Minibinder variants against Streptococcus pneumoniae ketol-acid reductoisomerase

The target was the N-terminal Rossmann domain of ketol-acid reductoisomerase (NADP(+)) from Streptococcus pneumoniae.

Target sequence: VQMEYEKDVKVAALDGKKIAVIGYGSQGHAHAQNLRDSGRDVIIGVRPGKSFDKAKEDGFDTYTVAEATKLADVIMILAPDEIQQELYEAEIAPNLEAGNAVGFAHGFNIHFEFIKVPADVDVFMCAPKGPGHLVRRTYEEGFGVPALYAVYQDATGNAKNIAMDWCKGVGAARVGLLET

Starting binder sequence: GGGDDDEDDERDIDDGRLLLEVIMSVFKLAADKFGDPDLAFRLFEYNNDRMKKRYPVFYKKYDLEEVYKEFEEARNSTEKMLEALERVHNKIQQ

Computed backbone of the complex, before any changes:
């Protein structure tokens, strides 16, 4: 096992891709804002309510979960764990296309048997090892928090590059990445 | 003013502590689950100057120069690295 850093993220795999962050809570806002500040094309997918309003206030193009999934190439699921399966089945799964990537920040192993991702879609994890406010604040300061990443399904041959570039975009490669 | 300076110092210390605790949780994985305490030291070594520059009050208060040496001395032993992690965790809570 090796620690990897920004110099080890050799492919800008998110270039030209539309990225949907699903959920705008603690992790969701941090991932979204960091990726936007990294120059990525970020939209928010969230059900109507306070998180929807907050994402719009923060300047994001904000959609329902289903609409965001349809528009995006890479879909990061950062909604609360207890609703992820229902949200996925109702709004994400029907709208996935071959060659999409679906990501999780943590807990995917717990949900693996309940969340069935089509074989033609990449599945990855990017899990910064800190609370969302630390992930956001350290990024703004030119620093970051370390992250674990994983590839659970590599339909395109590009899943690892996507996972690593996501980790870089949230600032974790500044501090260290571990593949798990 | 003194009040604002004190709040800046407290924030420096609080943020530095939180970041180091996050980094040390990764150390524990590296040393314990992966059997690679040297990886844990290299993560600290890589981030040391940036922590010193960004959180200088935290760095000085808890003598992170000495913390660096503790992790360096432990880099070749999982047992020693886990002991160092416990000592440093306890130190930065004071």
């Amino acid at each position: 096992v090796q620690m990897e850093y920004e110099k080890d993220v050799k492919v800008a795999a998110l270039d030209g891709k539309k990225i949907a962050v699903i959920g705008y809570g603690s992790q969701g806002h941090a991932h979204a804002q960091n990726l936007r500040d990294s120059g990525r094309d970020v939209i928010i997918g969230v059900r109507p309510g306070k998180s929807f309003d907050k994402a719009k206030e923060d300047g994001f193009d904000t959609y329902t979960v289903a609409e965001a999934t349809k528009l995006a190439d890479v879909i990061m699921i950062l909604a609360p764990d207890e609703i992820q399966q229902e949200l996925y089945e109702a709004e994400i799964a029907p709208n996935l296309e071959a060659g999409n990537a679906v990501g999780f920040a943590h807990g995917f192993n717990i949900h693996f048997e309940f969340i069935k991702v089509p074989a033609d879609v990449d599945v990855f994890m990017c899990a910064p090892k800190g609370p969302g406010h630390l992930v956001r604040r350290t990024y703004e300061e030119g620093f970051g928090v370390p992250a674990l990443y994983a590839v659970y399904q590599d339909a395109t041959g590009n899943a690892k590059n996507i996972a690593m570039d996501w980790c870089k975009g949230v600032g974790a490669a500044r501090v260290g990445l571990l593949e798990t | 003013g003194g009040g604002d300076d004190d709040e800046d110092d407290e924030r420096d210390i609080d943020d530095g502590r939180l970041l180091l605790e996050v980094i040390m949780s990764v150390f524990k994985l590296a040393a314990d689950k992966f059997g690679d305490p040297d990886l844990a030291f290299r993560l600290f070594e890589y981030n040391n100057d940036r922590m010193k520059k960004r959180y200088p009050v935290f760095y000085k208060k808890y003598d992170l120069e000495e913390v660096y040496k503790e992790f360096e001395e432990a880099r070749n032993s999982t047992e020693k690295m886990l002991e160092a992690l416990e000592r440093v965790h306890n130190k930065i809570q004071q």

All structures and all effects on binding described here were computed, not measured.

Variant 1. Val22Gln in helix 1 and Leu39Met in helix 2 of the binder were predicted to strengthen binding greatly. The starting design could not be placed reliably on the target, whereas this one settled with Gln22 against target Lys129, Gly130 and Pro146, and Met39 against target Gln2, Met3 and Leu178. Both new side chains are longer and more flexible, which may have helped them fit, but neither could be credited alone. This design became the template, the running best on which further substitutions were made.

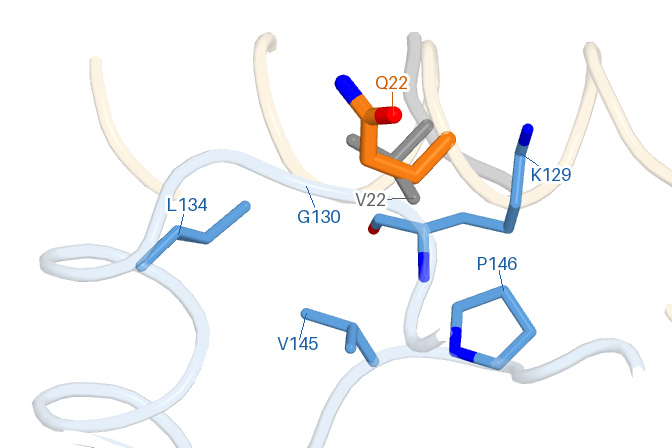
Val22Gln near target Lys129, Gly130 and Pro146, with the old side chain in gray, the new one in orange and target residues in blue. Each close-up shows one of several predicted models, with close polar atoms joined by dashes; the text goes by what most predictions agree on, which may be fewer bonds.

Variant 2. Our model suggested that Arg11Ala in helix 1 with Asn47Phe in helix 2 severely hindered recognition of the target. In the template, Arg11 lay against target Arg137, and Asn47 touched target Val175 and hydrogen-bonded to its backbone. The variant had no dependable binding mode and was dropped. Phenylalanine is bulkier and cannot make that bond, a plausible cause, although shortening Arg11 may have contributed.

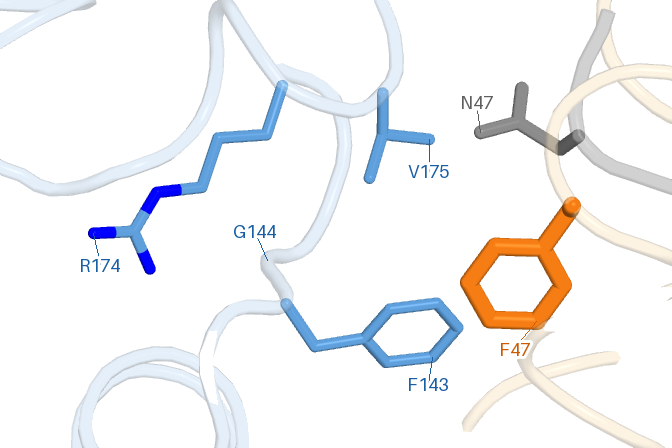
Asn47Phe beside target Phe143, Arg174 and Val175.

Variant 3. Adding Val26Trp and Met39Leu to the binder was expected to make binding much weaker. Val26, in helix 1, had nestled among target Met3, Pro146 and Leu178, where an indole ring may not fit. The accompanying reversion removed Met39 from the same patch, so the blame could not be assigned. No reliable complex emerged, and the template was kept.

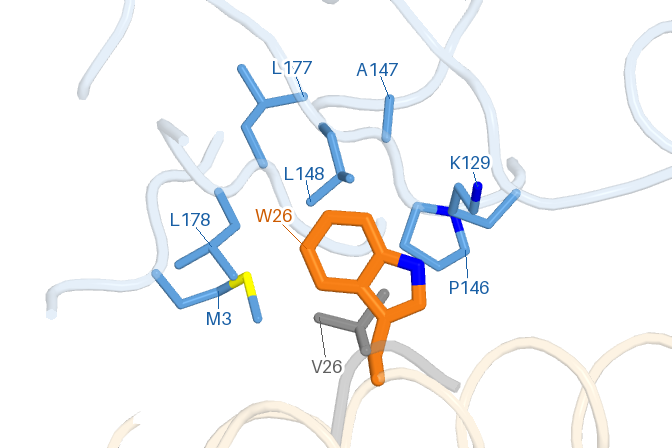
Val26Trp among target Met3, Pro146, Leu148 and Leu178.

Variant 4. Following Tyr46His in helix 2, the complex showed slightly improved predicted binding. Tyrosine had rested on target Tyr5. Histidine kept that contact, reached target Val175 and hydrogen-bonded to the backbone of target Arg174, while binder Arg50 lost its own bond to that backbone. This exchange of donors may explain why the gain was small. His46 was carried forward.

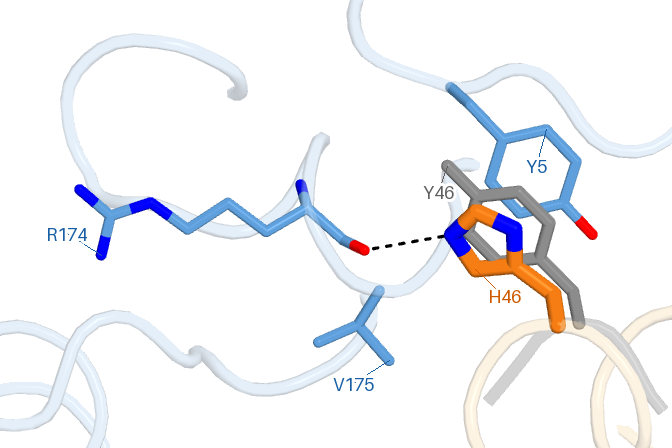
Tyr46His with target Tyr5, Arg174 and Val175.

Variant 5. Leu19Ile in helix 1 of the binder left predicted binding essentially as it was. Both isomers lay against target Phe143 and Val145, suggesting that this hydrophobic patch accepts either branching pattern. Contacts shifted elsewhere to no net benefit, and the template retained Leu19.

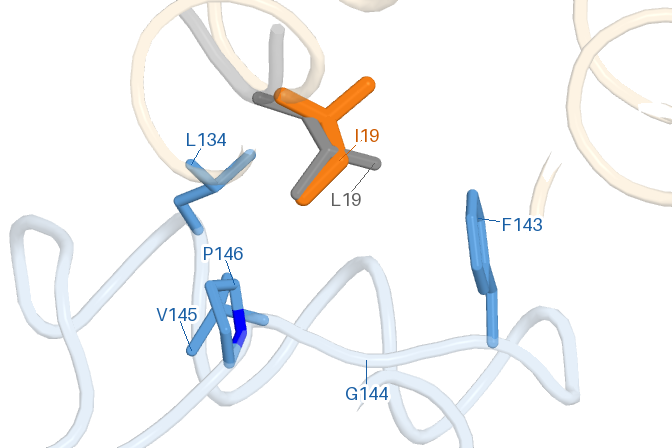
Leu19Ile beside target Phe143 and Val145.

Variant 6. Our model suggested that Leu29Thr in helix 1, together with Met39Leu, strongly hindered recognition. Binder position 29 kept target Leu178 but lost Leu148, while position 39 kept target Gln2 and Met3 but lost Leu178. Poorer coverage of these strand leucines was a likely cause, with the branched leucine perhaps lacking methionine's reach. Neither substitution was kept.

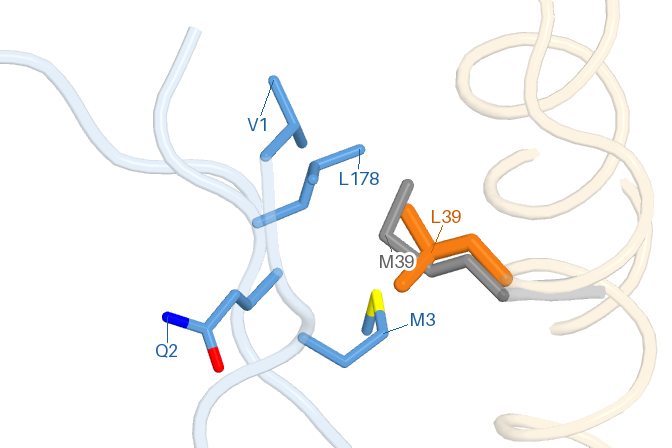
Met39Leu with target Gln2, Met3 and Leu178.

Variant 7. Adding Leu18Glu and Ser25Glu to helix 1 was expected to make binding weaker. Glu18 stayed against target Pro131 and Leu134, and Glu25 formed a salt bridge with target Lys129, which serine had only grazed. However, binder Gln22 lost target Pro146, and binder Val26 lost target Met3 and Leu178. The salt bridge may not have repaid that lost packing and the cost of a carboxylate on a nonpolar surface. The template was unchanged.

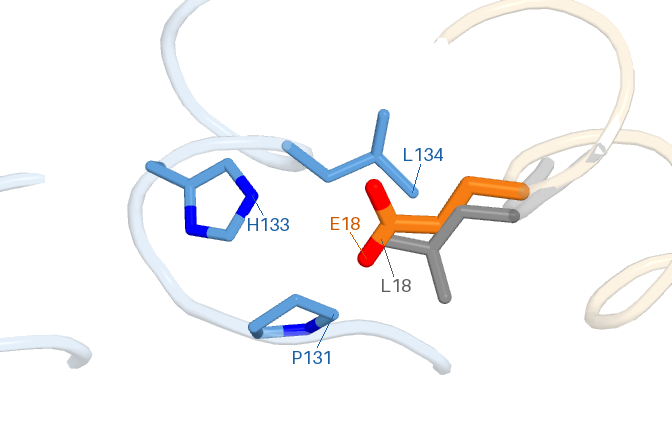
Leu18Glu near target Pro131, His133 and Leu134.

Variant 8. Following Ser25Glu and His46Tyr, the modelled complex showed greatly impaired binding. Glu25 hardly reached target Lys129 this time, and Tyr46 kept target Tyr5 but gave up Val175 and the bond to the Arg174 backbone. Binder Leu18 and Val26 also lost packing. Since histidine had brought only a slight gain, the reversion alone seemed insufficient to explain the drop. Both substitutions were discarded.

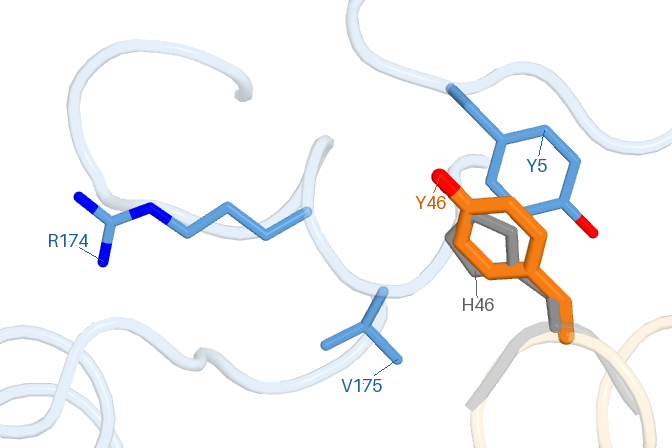
His46Tyr with target Tyr5, Arg174 and Val175.

Variant 9. Gln22Gly and Glu70Leu in the binder were predicted to strengthen binding. Glycine gave up glutamine's packing and only brushed target Lys129 and Pro146, but binder Val26 gained target Lys129 and Leu148, amid other gains and losses. Removing the side chain may have let helix 1 settle differently. Position 70, in helix 4, had no lasting target contact before or after, though an effect through the binder's fold could not be excluded. Both substitutions entered the template.

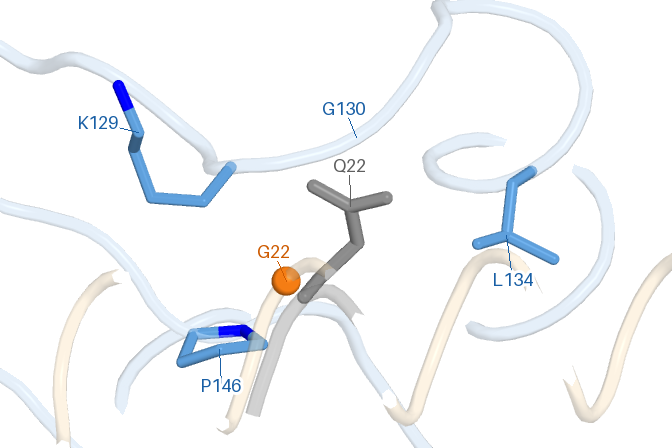
Gln22Gly near target Lys129, Gly130 and Pro146.

Variant 10. Our model suggested that Asp14Ser in helix 1 and Arg42Gln in helix 2 did not appreciably affect recognition. With either residue, position 14 made no persistent target contact and position 42 only skimmed target Tyr5. These peripheral charges appeared dispensable as a pair, and the template stayed as it was.

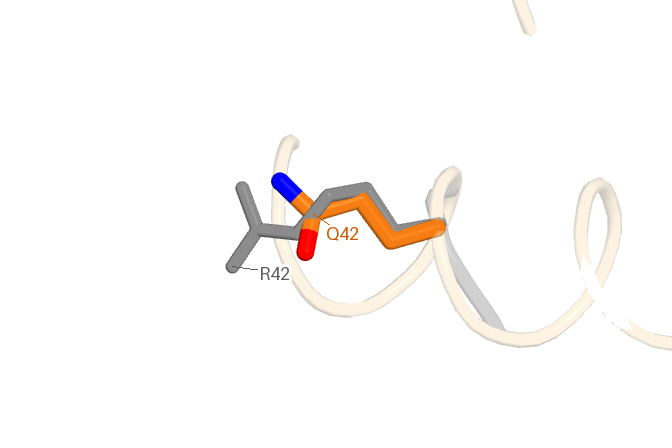
Arg42Gln, with no target residue near enough to be drawn.

Variant 11. Adding Leu29Thr alone was expected to make binding no different. Leucine had touched target Leu148; threonine touched target Leu178 instead, as did binder Met39. This tolerance pointed to Met39Leu, or the combination, as the problem in variant 6, although the template had changed in between. Leu29 was retained.

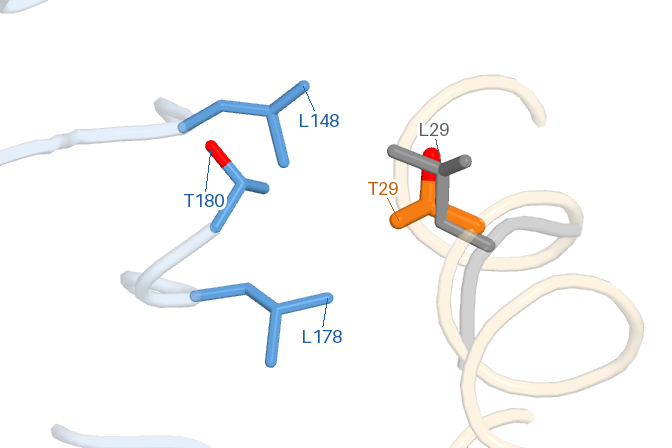
Leu29Thr beside target Leu148, Leu178 and Thr180.

Variant 12. Following Asp15Trp in helix 1, the complex showed impaired predicted binding. Aspartate had touched target Leu134 and formed a salt bridge with target Arg137. Tryptophan lay against both but could not pair with the charge, which probably accounted for the decline. New backbone hydrogen bonds from binder Gly3 and Asp4 to target Lys54 and His133, respectively, did not compensate, and Asp15 stayed.

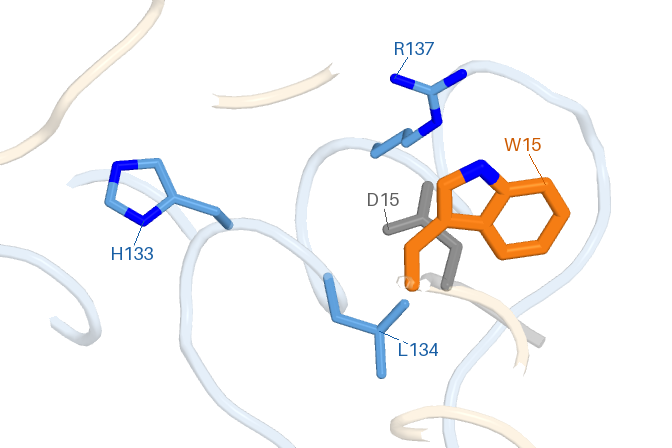
Asp15Trp with target His133, Leu134 and Arg137.

Variant 13. Leu18Gln in the binder left computed binding about the same. Glutamine preserved leucine's contact with target Pro131 and added a hydrogen bond to target His133. The cost of stripping water from the amide may have cancelled the value of that bond. The substitution was not carried forward.

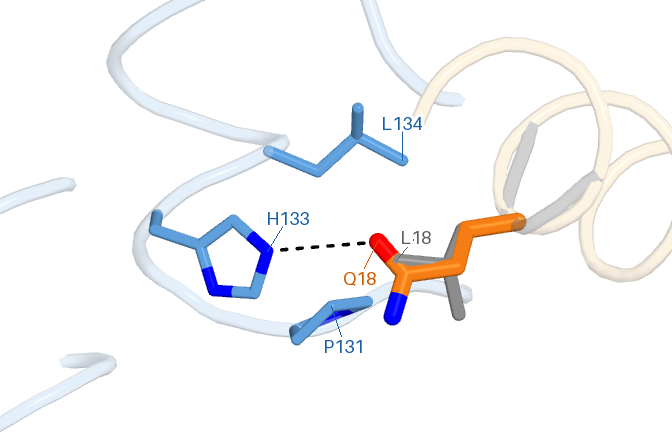
Leu18Gln near target Pro131, His133 and Leu134.

Variant 14. Our model suggested that Ser25Glu with the loop substitution Tyr55Arg had little effect on recognition. Glu25 formed a salt bridge with target Lys129, and Arg55 traded tyrosine's contact with target Phe143 for a salt bridge with target Glu141. Meanwhile, binder Arg54 lost its own bridge to Glu141, and binder Val26 and Met51 lost target Lys129 and Phe143, respectively. The new charge pairs seemed to replace existing interactions without adding to them, and the template was kept.

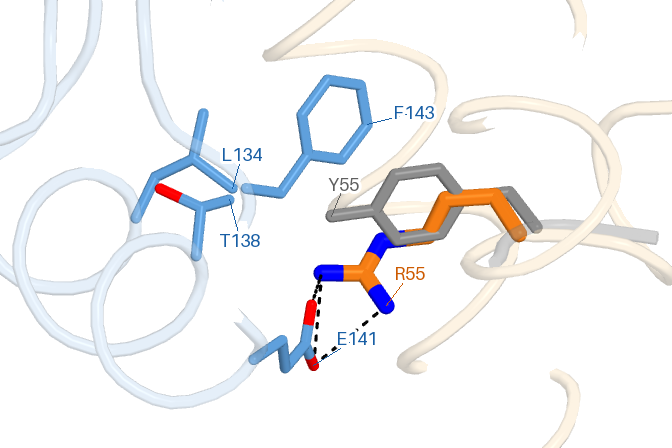
Tyr55Arg beside target Thr138, Glu141 and Phe143.

Variant 15. Adding Phe34Tyr to helix 1 and Arg50Trp to helix 2 was expected to make no real difference to binding. Tyr34 kept the ring's contacts with target Val1 and Leu178 and hydrogen-bonded to the backbone of target Glu179. Trp50 rested on target Phe143 as arginine had, while binder Asn47 gained that contact and binder Met51 lost it. Both sites apparently had room for a larger residue without rewarding it, and neither substitution was adopted.

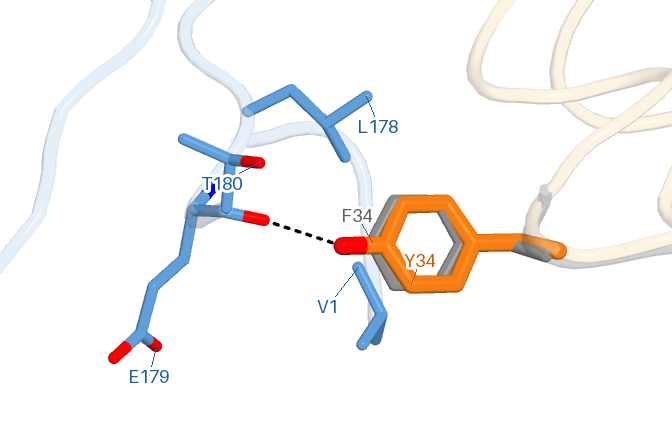
Phe34Tyr with target Val1, Leu178 and Glu179.

Variant 16. Following Leu19Tyr and Tyr55Leu, the modelled complex showed severely impaired binding. Tyr19 still met target Phe143 and Val145, but Leu55 lost tyrosine's hold on Phe143. Binder Ile23 also lost target Val175, and binder Val26 lost target Lys129 and Leu148. The larger ring at position 19 may have displaced helix 1, though its effect could not be separated from that of the loop substitution. The template was unchanged.

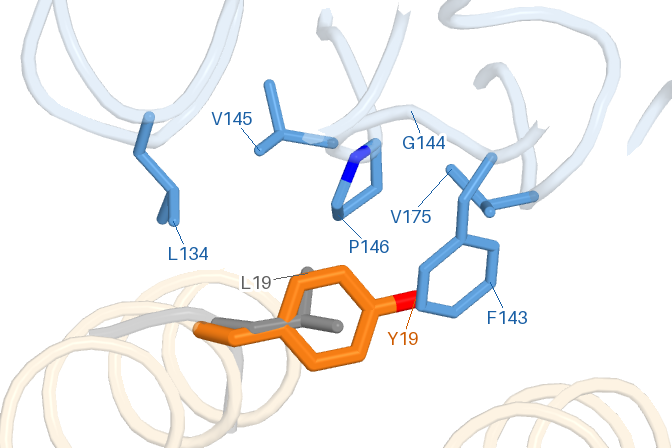
Leu19Tyr among target Leu134, Phe143 and Val145.

Variant 17. Phe34Val and Asn47Leu in the binder left predicted binding roughly as it was. Val34 lost target Leu178 and scarcely reached target Val1. Leu47 lost the backbone hydrogen bond to target Val175 but lay against both that residue and target Phe143, so nonpolar packing may have compensated. Binder Ile23 and Val26 lost the same contacts as in variant 16, so those losses alone did not explain the earlier drop. Neither substitution was kept.

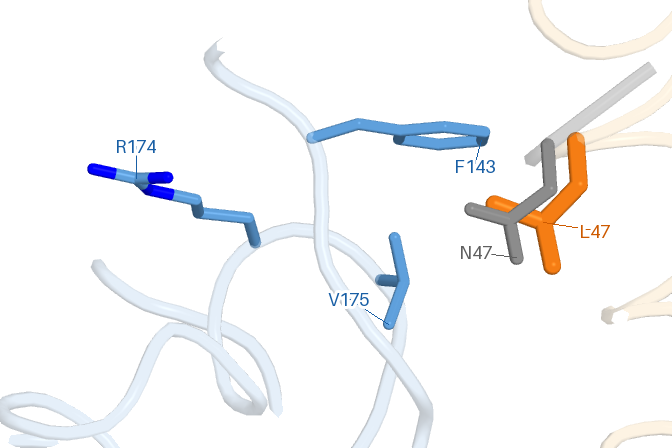
Asn47Leu beside target Phe143, Arg174 and Val175.

The best design overall was variant 9, which differed from the start by Val22Gly, Leu39Met, Tyr46His and Glu70Leu. It ranked far above the starting binder and had a confidently predicted interface.

Final binder sequence: GGGDDDEDDERDIDDGRLLLEGIMSVFKLAADKFGDPDMAFRLFEHNNDRMKKRYPVFYKKYDLEEVYKLFEEARNSTEKMLEALERVHNKIQQ

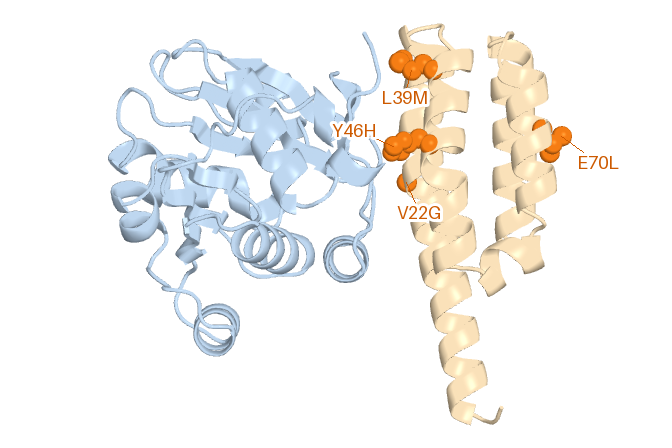
The whole final complex, with the target in pale blue, the binder in pale orange and the side chains that differ from the start as orange spheres.

The predictions favored a largely hydrophobic face built from binder helices 1 and 2. On helix 1, this meant leucine or isoleucine at position 19 against target Phe143 and Val145, Ile23 against target Pro146 and Val175, and a compact Val26 among target Met3, Lys129, Pro146, Leu148 and Leu178. Aspartate was preferred at position 15, opposite target Arg137. Glycine did best at position 22, although it was introduced together with Leu70.

On helix 2, the predictions favored methionine at position 39 against target Gln2 and Met3 and, slightly, histidine at position 46, bonded to the target Arg174 backbone. Binder Asn47 bonded to the target Val175 backbone, though leucine was tolerated there alongside Val34. Binder Arg50, Met51, Arg54 and the loop residue Tyr55 surrounded target Phe143, with Arg54 also pairing with target Glu141.

Binder positions 14, 18, 29, 34, 42 and 50 each accepted some change without predicted gain, and extra hydrogen bonds or salt bridges did not reliably help. The predictions disfavored tryptophan at position 15. On the less certain evidence of paired substitutions, they also argued against aromatic residues at positions 19, 26 and 47, glutamate at position 18, and leucine at positions 39 and 55.